The target is a flagellar brake protein from Priestia, possibly a single domain of it. The site is a patch of strands and loops where charged and polar side chains lie among hydrophobic ones.

Target sequence: MQRRNFFRVPLTVKAVIESEQEQQDVMEIMTKNISAGRIAGSFHHSLLFNEKDSVVVRLSLPNREGALQHLELKGEVVRITAPTSCKVGQLSIKFMDMEKQTKEMMIRYTLKRQLDLRRKGLL

Starting antibody Fv: VH: QVQLVQSGAEVKKPGASVKVSCKASGYTFTKYNIEWVRQAPRQGLEWMGEIHAKKGVTRLNQKFKDRVTMTRDTSTSTVYMELSSLRSEDTAVYYCARSYKRQLMDYWGQGTLVTVSS VL: DIVMTQTPLSLSVTPGQPASISCRSSQSLPPPLLFPTLYWYLHKPGQPPQLLIYELSKRFSGVPDRFSGSGSGTDFTLKISRVEAEDVGVYYCMQIYSLVATFGGGTKVEIK

Computed backbone of the complex, before any changes:
Amino acid sequence: MQRRNFFRVPLTVKAVIESEQEQQDVMEIMTKNISAGRIAGSFHHSLLFNEKDSVVVRLSLPNREGALQHLELKGEVVRITAPTSCKVGQLSIKFMDMEKQTKEMMIRYTLKRQLDLRRKGLL
Amino acid sequence: QVQLVQSGAEVKKPGASVKVSCKASGYTFTKYNIEWVRQAPRQGLEWMGEIHAKKGVTRLNQKFKDRVTMTRDTSTSTVYMELSSLRSEDTAVYYCARSYKRQLMDYWGQGTLVTVSS
Amino acid sequence: DIVMTQTPLSLSVTPGQPASISCRSSQSLPPPLLFPTLYWYLHKPGQPPQLLIYELSKRFSGVPDRFSGSGSGTDFTLKISRVEAEDVGVYYCMQIYSLVATFGGGTKVEIK
């Protein structure tokens, strides 16, 4: 049986979100957390997307040594709320149609990162 | 034919503002972004920001965030870039450019020289 | 911001000879199949900049095949196999990996 939930781990990096349908619809977010199944983050940009929009998520994942692992992941917007004067906008995306090798890498990455953060007392 | 025609050269004093226009023709204005790029004398190109022509949403280079305003008028297919609190280092040629992918600037305006001198 | 460093600052080239321009990024950029990583522009005197190469190695419409782009990671190169008089100008790389696009400092190409 596939797991219902993947391990979510804190991660703060820039990610670029692009619409699959509208070539000019592009947004930058700062991530809050990531798992093999989803990503969540915040933004200050005006709202460009709606729930259920098909998107591509582009980001670079740091490893233990600080090197970057670049990813392009298909997704669907699960939740989005516009920024207000008091709050940043919020965005959550579930990953879609991920290749098996990429999903296995994401699982390994998030588990390794969880262990590293626990060693450092950051979880 | 895709064409971007910019307003003419301007001379300004420090502390003033300048508003440069960029009129687009030959394509569906609302399907593309407009980028602004400047070049100071004897210096390289510097990206200032972009405006989403359909939605009016902007994305700005942090360097200019508090001094630059970009707007558009879809009825005239025109984009405006306003730079406030001008300094002598803002003397430059300001270009608008159409982009359709991730900042692929395929057609450029002729440029607008803005001179800031006391 | 991602800093793009171009070398050399200028080149003097005999017509018909090759030229090579380097661009280095302050951080690793993704392969072009995943991201539209790097573009090259030419800025001729008295004209607006023009797009030469997009997505690292693809020539824009009307760009002669003597222009080629390549590279990976932090190191990128524009090559001109045979420089012609019309190729004079300042060449800029531009990264678009982050949404804050940044240009290299430029490389001036002149004819000897």

Binder residues are marked HC (heavy chain) or LC (light chain) and numbered sequentially along each chain; unmarked residues belong to the target. All structures and outcomes here are predicted by computation, with nothing measured in an assay. Each mutant is made from, and compared with, the working design, meaning the best so far.

## Mutant 1

HC Y100, in CDR-H3, rests against target Q23. What does HC Y100L do?

Result: Predicted affinity is about the same, and the working design stays. Leucine only grazes Q23 and Q24, suggesting that the ring's packing adds little.

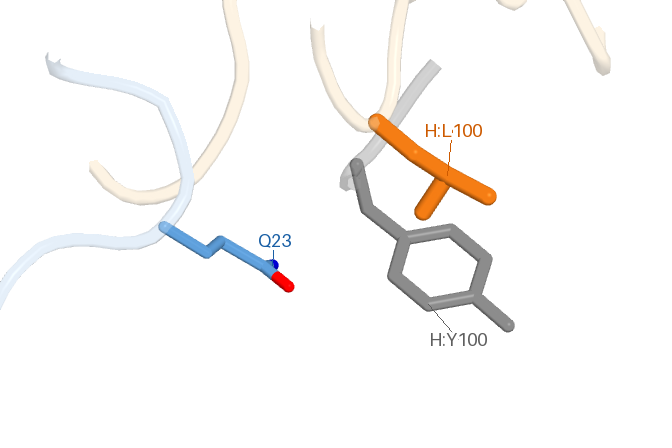
HC Y100L near target Q23, with the old side chain gray, the new one orange and target residues blue. Each close-up shows one of several predicted models, with close polar atoms joined by dashes; the discussion ignores those that don't recur across predictions.

## Mutant 2

In CDR-H2, HC K55 forms a salt bridge with target D25 and a hydrogen bond to the L48 backbone, while HC V57 lies against S46 and L48. How does HC K55Y/V57T fare?

Result: It underperforms in silico and is dropped. The complex cannot be modelled reliably, so contacts cannot explain the loss or assign it to either replacement.

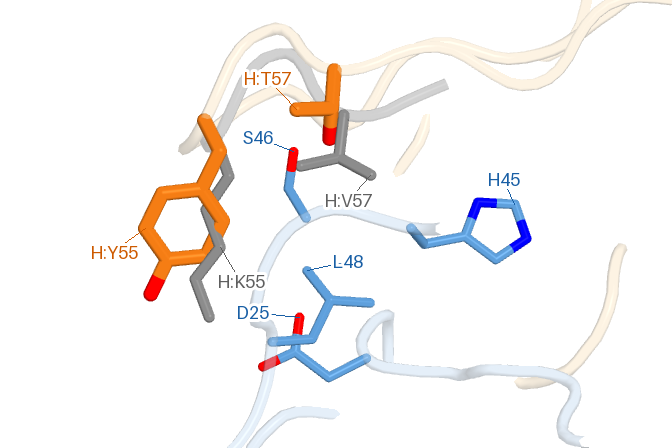
HC K55Y/V57T with target D25, H45, S46 and L48.

## Mutant 3

LC Y97, in CDR-L3, has no consistent contact with the target. What follows from LC Y97E?

Result: Predicted affinity is higher, and this becomes the working design. Glutamate forms a salt bridge with target K14, which probably outweighs repulsion from nearby E28. HC Y32 and HC N33 also gain contacts with Q23 and Q24, respectively.

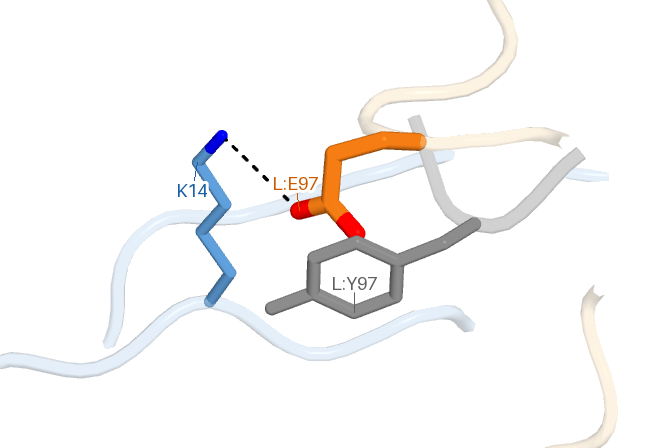
LC Y97E near target K14, with the old binder overlaid on the new pose.

## Mutant 4

In CDR-H1, the HC T30 backbone hydrogen-bonds to target Q24, while HC N33 packs against Q24 and bonds to its backbone. What is the effect of HC T30L/N33P?

Result: The mutant performs comparably in silico and is not kept. Leucine retains the backbone bond, which needs no particular side chain, and proline still lies against Q24. New bonds to Q24 from HC H52 and HC A53 may offset contacts lost at E22 and Q23.

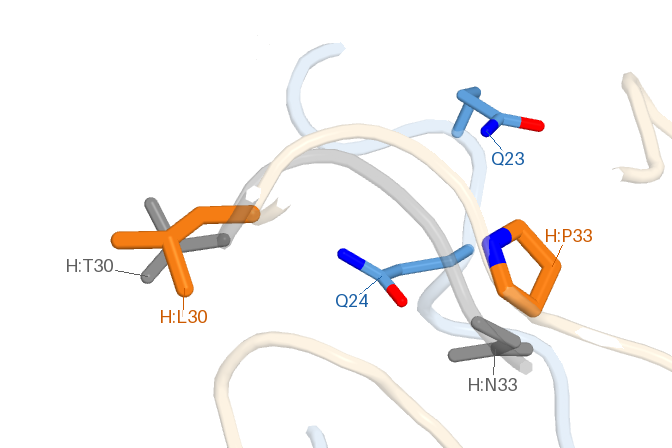
HC T30L/N33P with target Q23 and Q24.

## Mutant 5

HC N33 contacts target Q24, and LC L99 in CDR-L3 lies across V26, M27 and E28. What happens with HC N33D/LC L99G?

Result: The pair is expected to reduce affinity and is set aside. Aspartate packs against Q24 without the hydrogen bond, and glycine scarcely reaches E28. Losing leucine's hydrophobic packing is a plausible cause, though the two effects cannot be separated.

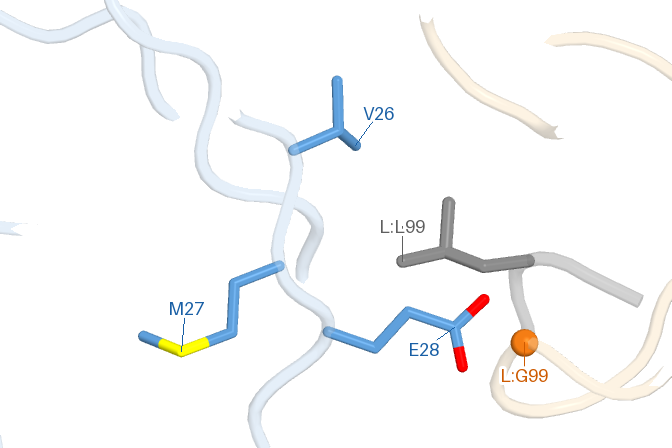
LC L99G with target V26, M27 and E28.

## Mutant 6

HC Y32 in CDR-H1 packs against and hydrogen-bonds to target Q23, and HC K55 bonds to the L48 backbone. How does HC Y32L/K55F compare?

Result: Predicted affinity holds level, and neither replacement is kept. Leucine's backbone bonds to Q24, while phenylalanine only brushes L48. Added contacts from HC N33 and HC H52 may compensate for the lost side-chain bonds.

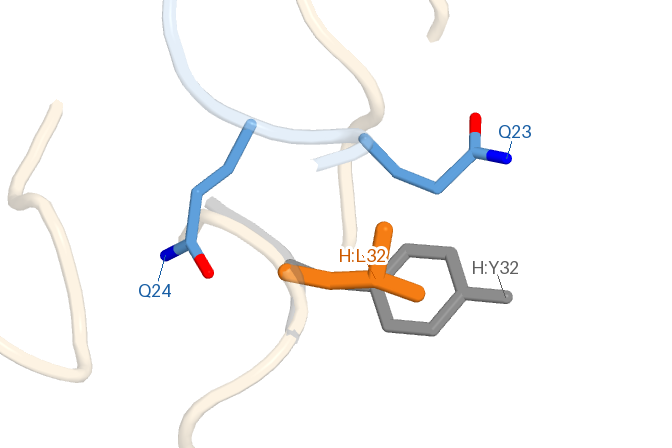
HC Y32L with target Q23 and Q24.

## Mutant 7

HC R59, in CDR-H2, makes only glancing contact with target V26 and H45. What does HC R59Y do?

Result: No clear change in affinity is expected, so arginine stays. The ring settles against H45, but LC L99 loses its packing with M27, perhaps an even trade.

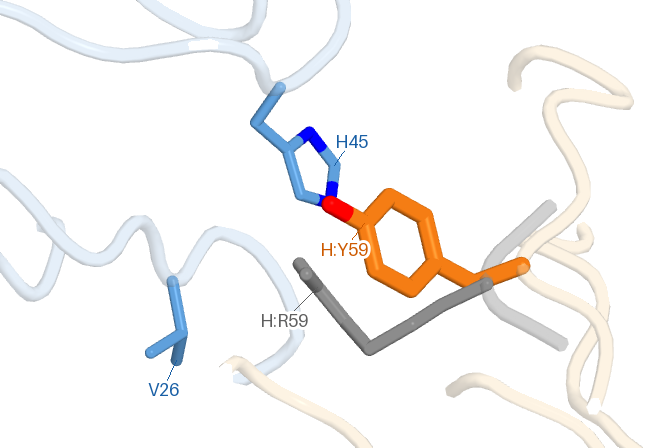
HC R59Y with target V26 and H45.

## Mutant 8

In CDR-L3, LC S98 hydrogen-bonds to target K14 and E28, and LC L99 covers V26, M27 and E28. How does LC S98A/L99K fare?

Result: Predicted affinity is lower, and the pair is dropped. Alanine, lacking a hydroxyl, bonds only to E28 through its backbone, and lysine merely skims V26, E28 and H45. Lost hydrogen bonding, lost packing or both could be responsible.

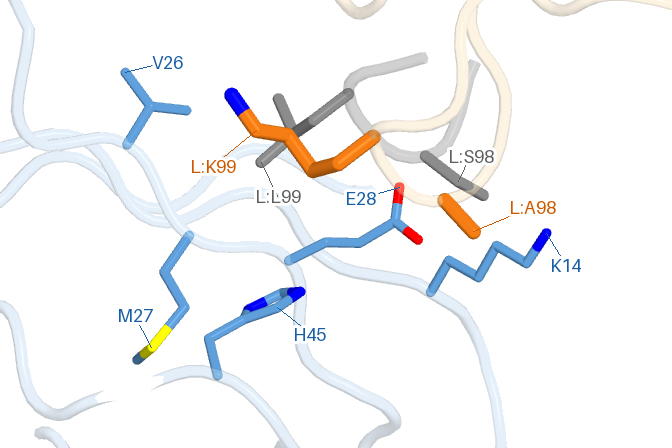
LC S98A/L99K with target K14, V26, M27, E28 and H45.

## Mutant 9

HC R59 grazes target V26 and H45, while LC L34 in CDR-L1 rests on H70 and L71. What comes of HC R59I/LC L34N?

Result: It roughly matches the working design in silico and is not adopted. Neither new residue holds a contact with the target, so the old contacts appear dispensable.

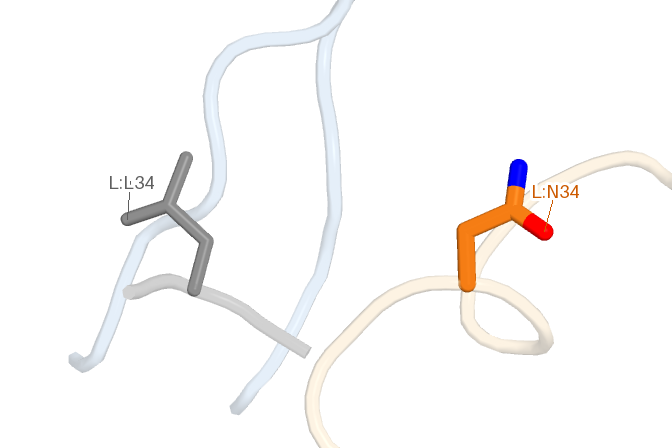
LC L34N, with the old binder overlaid on the new pose and no target residue near enough to draw.

## Mutant 10

HC R102 in CDR-H3 lies against target V16 and V26 and forms a salt bridge with E18, but sits near the positive R58. HC R59 brushes V26 and H45. What does HC R59Y/R102K do?

Result: Predicted affinity is similar, and the working design stands. Tyrosine again meets H45, while lysine makes no lasting contact. Arginine's favorable contacts at HC 102 may have been partly cancelled by repulsion from R58.

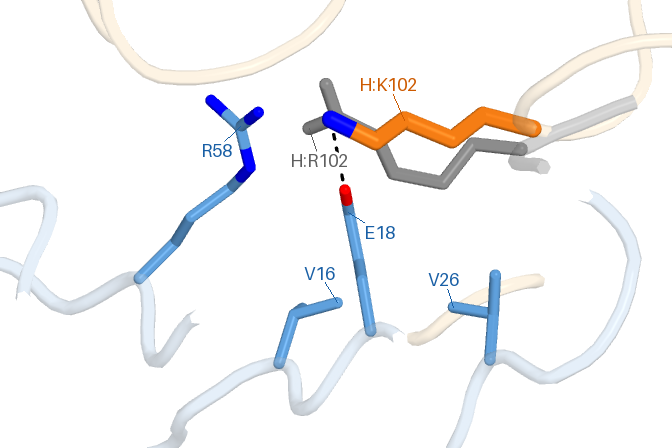
HC R102K with target V16, E18, V26 and R58.

## Mutant 11

HC Y32 meets target Q23 through packing and a hydrogen bond. What is the effect of HC Y32S?

Result: Affinity is expected to stay about the same, and tyrosine remains. The small serine hardly reaches Q24. Other bonds to Q23 and Q24 are lost, but a new backbone bond between HC Y100 and Q24 may compensate.

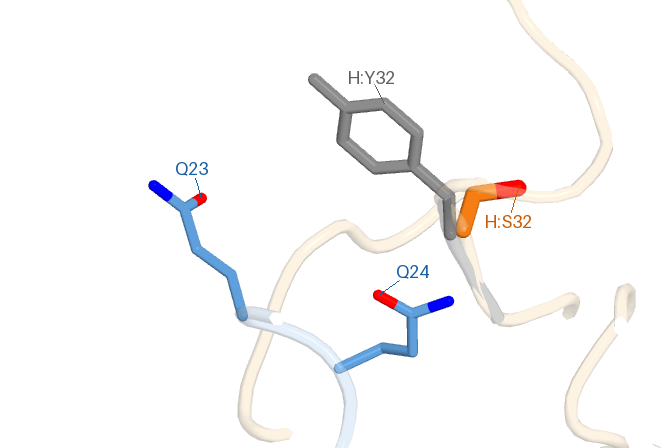
HC Y32S with target Q23 and Q24.

## Mutant 12

LC F35, in CDR-L1, packs against target V16 and R58. How does LC F35Y compare?

Result: The two perform alike in silico, so phenylalanine stays. Tyrosine keeps the V16 contact but not the one with R58, and its added hydroxyl appears to find no partner on the target.

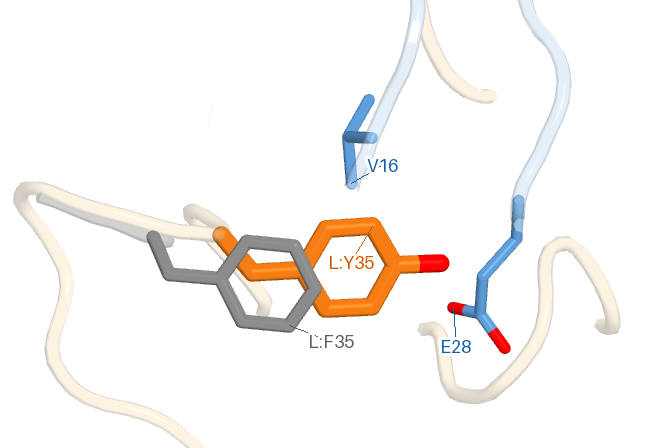
LC F35Y near target V16 and E28, with the old binder overlaid on the new pose.

## Mutant 13

HC V57 touches target S46, and LC F35 touches V16 and R58. What happens with HC V57Y/LC F35L?

Result: Predicted affinity is essentially unchanged, and the pair is not kept. The larger tyrosine reaches both S46 and L48, while leucine has no stable contact. Gain and loss may balance, or both may matter little.

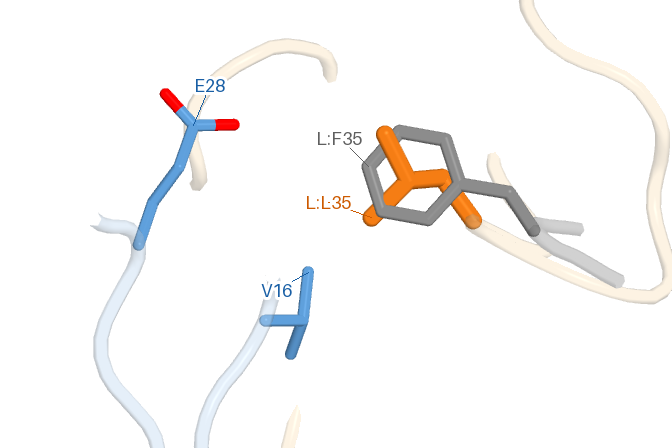
LC F35L near target V16 and E28, with the old binder overlaid on the new pose.

## Mutant 14

HC R102 contacts target V16, E18 and V26 close to R58, and LC F35 lies against V16 and R58. What does HC R102Y/LC F35R do?

Result: It outperforms the working design in silico and takes its place. Tyrosine packs against V16, E18 and V26 and hydrogen-bonds to E18, while the new arginine rests on V16. Salt bridges appear from HC K101 to E18 and from HC K54 to E22, as some CDR-H1 contacts lapse. A neutral ring may suit this patch by covering the valines without repelling R58, but neither replacement is tested alone.

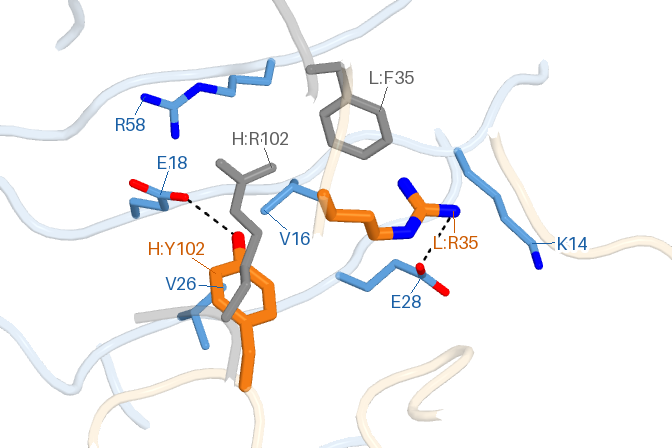
HC R102Y/LC F35R with target K14, V16, E18, V26, E28 and R58.

## Mutant 15

HC N33 now simply packs against target Q24. How does HC N33R fare?

Result: The replacement is expected to reduce affinity and is dropped. Arginine keeps the packing and adds a bond to the Q24 backbone, so local contacts do not explain the outcome. Its bulk may shift the interface, since HC R59, HC K101 and LC R35 lose packing with H45, Q24 and V16, respectively.

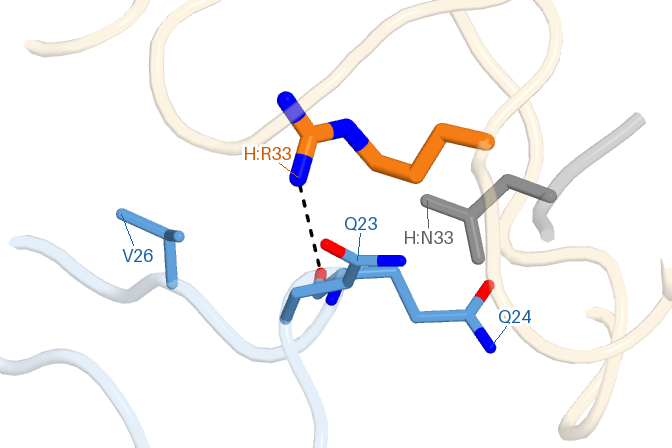
HC N33R with target Q23, Q24 and V26.

## Mutant 16

LC L99 sits against target V26 and M27. What follows from LC L99R?

Result: The mutant underperforms in silico, so leucine stays. Arginine packs against V26 and bonds to its backbone, but leaves M27, and HC R59 loses its own bond to V26. A long, charged side chain probably fits this hydrophobic spot less well.

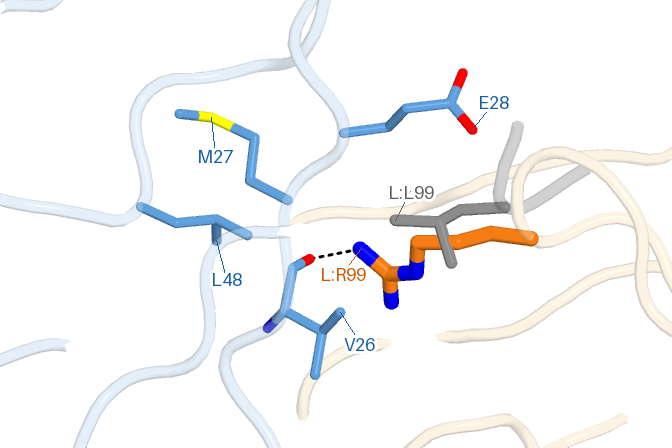
LC L99R with target V26, M27, E28 and L48.

## Mutant 17

In CDR-H3, HC S99 has no regular target contact, and HC Y100 rests on Q23. What is the effect of HC S99G/Y100L?

Result: The pair is expected to enhance affinity and is carried forward. Glycine makes no steady contact either, and leucine packs against Q23. HC K101 gains packing with E18 and LC L99 with E28, and LC E97 no longer lies near the like-charged E28, although HC R59 and LC R35 lose some packing. HC Y100L alone is neutral in the starting design, so glycine may let the loop settle differently, but the changed background leaves the credit uncertain.

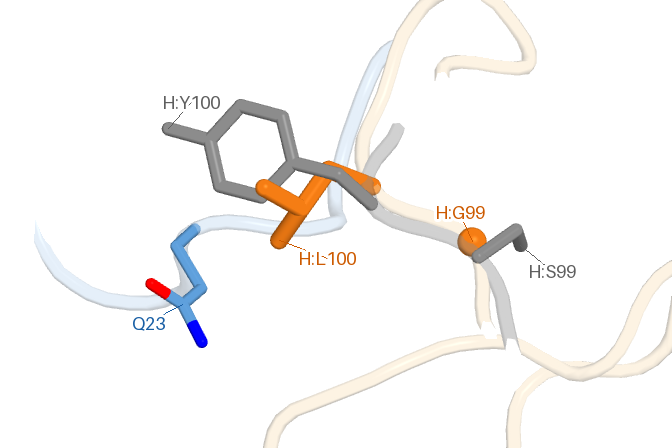
HC S99G/Y100L with target Q23.

## The resulting design

Mutant 17 is the best overall, with far higher predicted affinity than the start. It carries HC S99G/Y100L/R102Y and LC F35R/Y97E.

Final sequence: VH: QVQLVQSGAEVKKPGASVKVSCKASGYTFTKYNIEWVRQAPRQGLEWMGEIHAKKGVTRLNQKFKDRVTMTRDTSTSTVYMELSSLRSEDTAVYYCARGLKYQLMDYWGQGTLVTVSS VL: DIVMTQTPLSLSVTPGQPASISCRSSQSLPPPLLRPTLYWYLHKPGQPPQLLIYELSKRFSGVPDRFSGSGSGTDFTLKISRVEAEDVGVYYCMQIESLVATFGGGTKVEIK

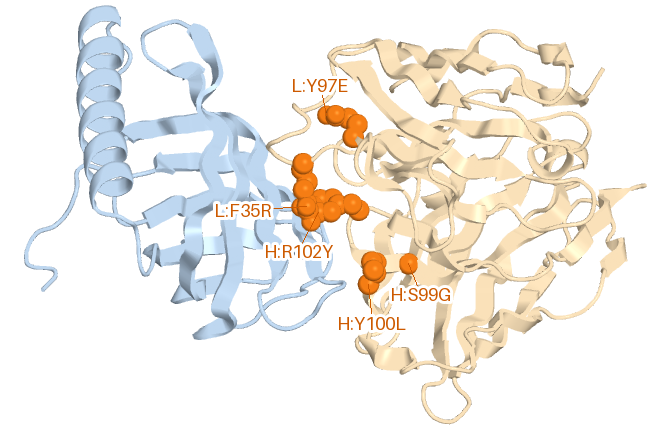
The final complex, with the target pale blue, the binder pale orange and side chains that differ from the start as orange spheres.

## What this target wants

In the confidently modelled final complex, CDR-H1 lies along target Q23 and Q24, CDR-H2 forms salt bridges with E22 and D25, and CDR-H3 covers V16, E18 and V26.

The clearest preferences lie in CDR-L3. The predictions favor glutamate at LC 97 to pair with K14, and leucine at LC 99 to cover V26 and M27, each supported by a single replacement. Serine at LC 98 bonds to K14 and E28, though its contribution is not isolated. The predictions also favor two combinations: tyrosine at HC 102 with arginine at LC 35, both of which join HC K101 around E18 in the final model, and glycine at HC 99 with leucine at HC 100.

HC 30, HC 32, HC 59 and LC 34 appear tolerant of the replacements tried. The predictions argue against arginine at HC 33, the HC K55Y/V57T pair, and giving up the hydrophobic side chain at LC 99, where every mutant carrying glycine, lysine or arginine underperforms in silico.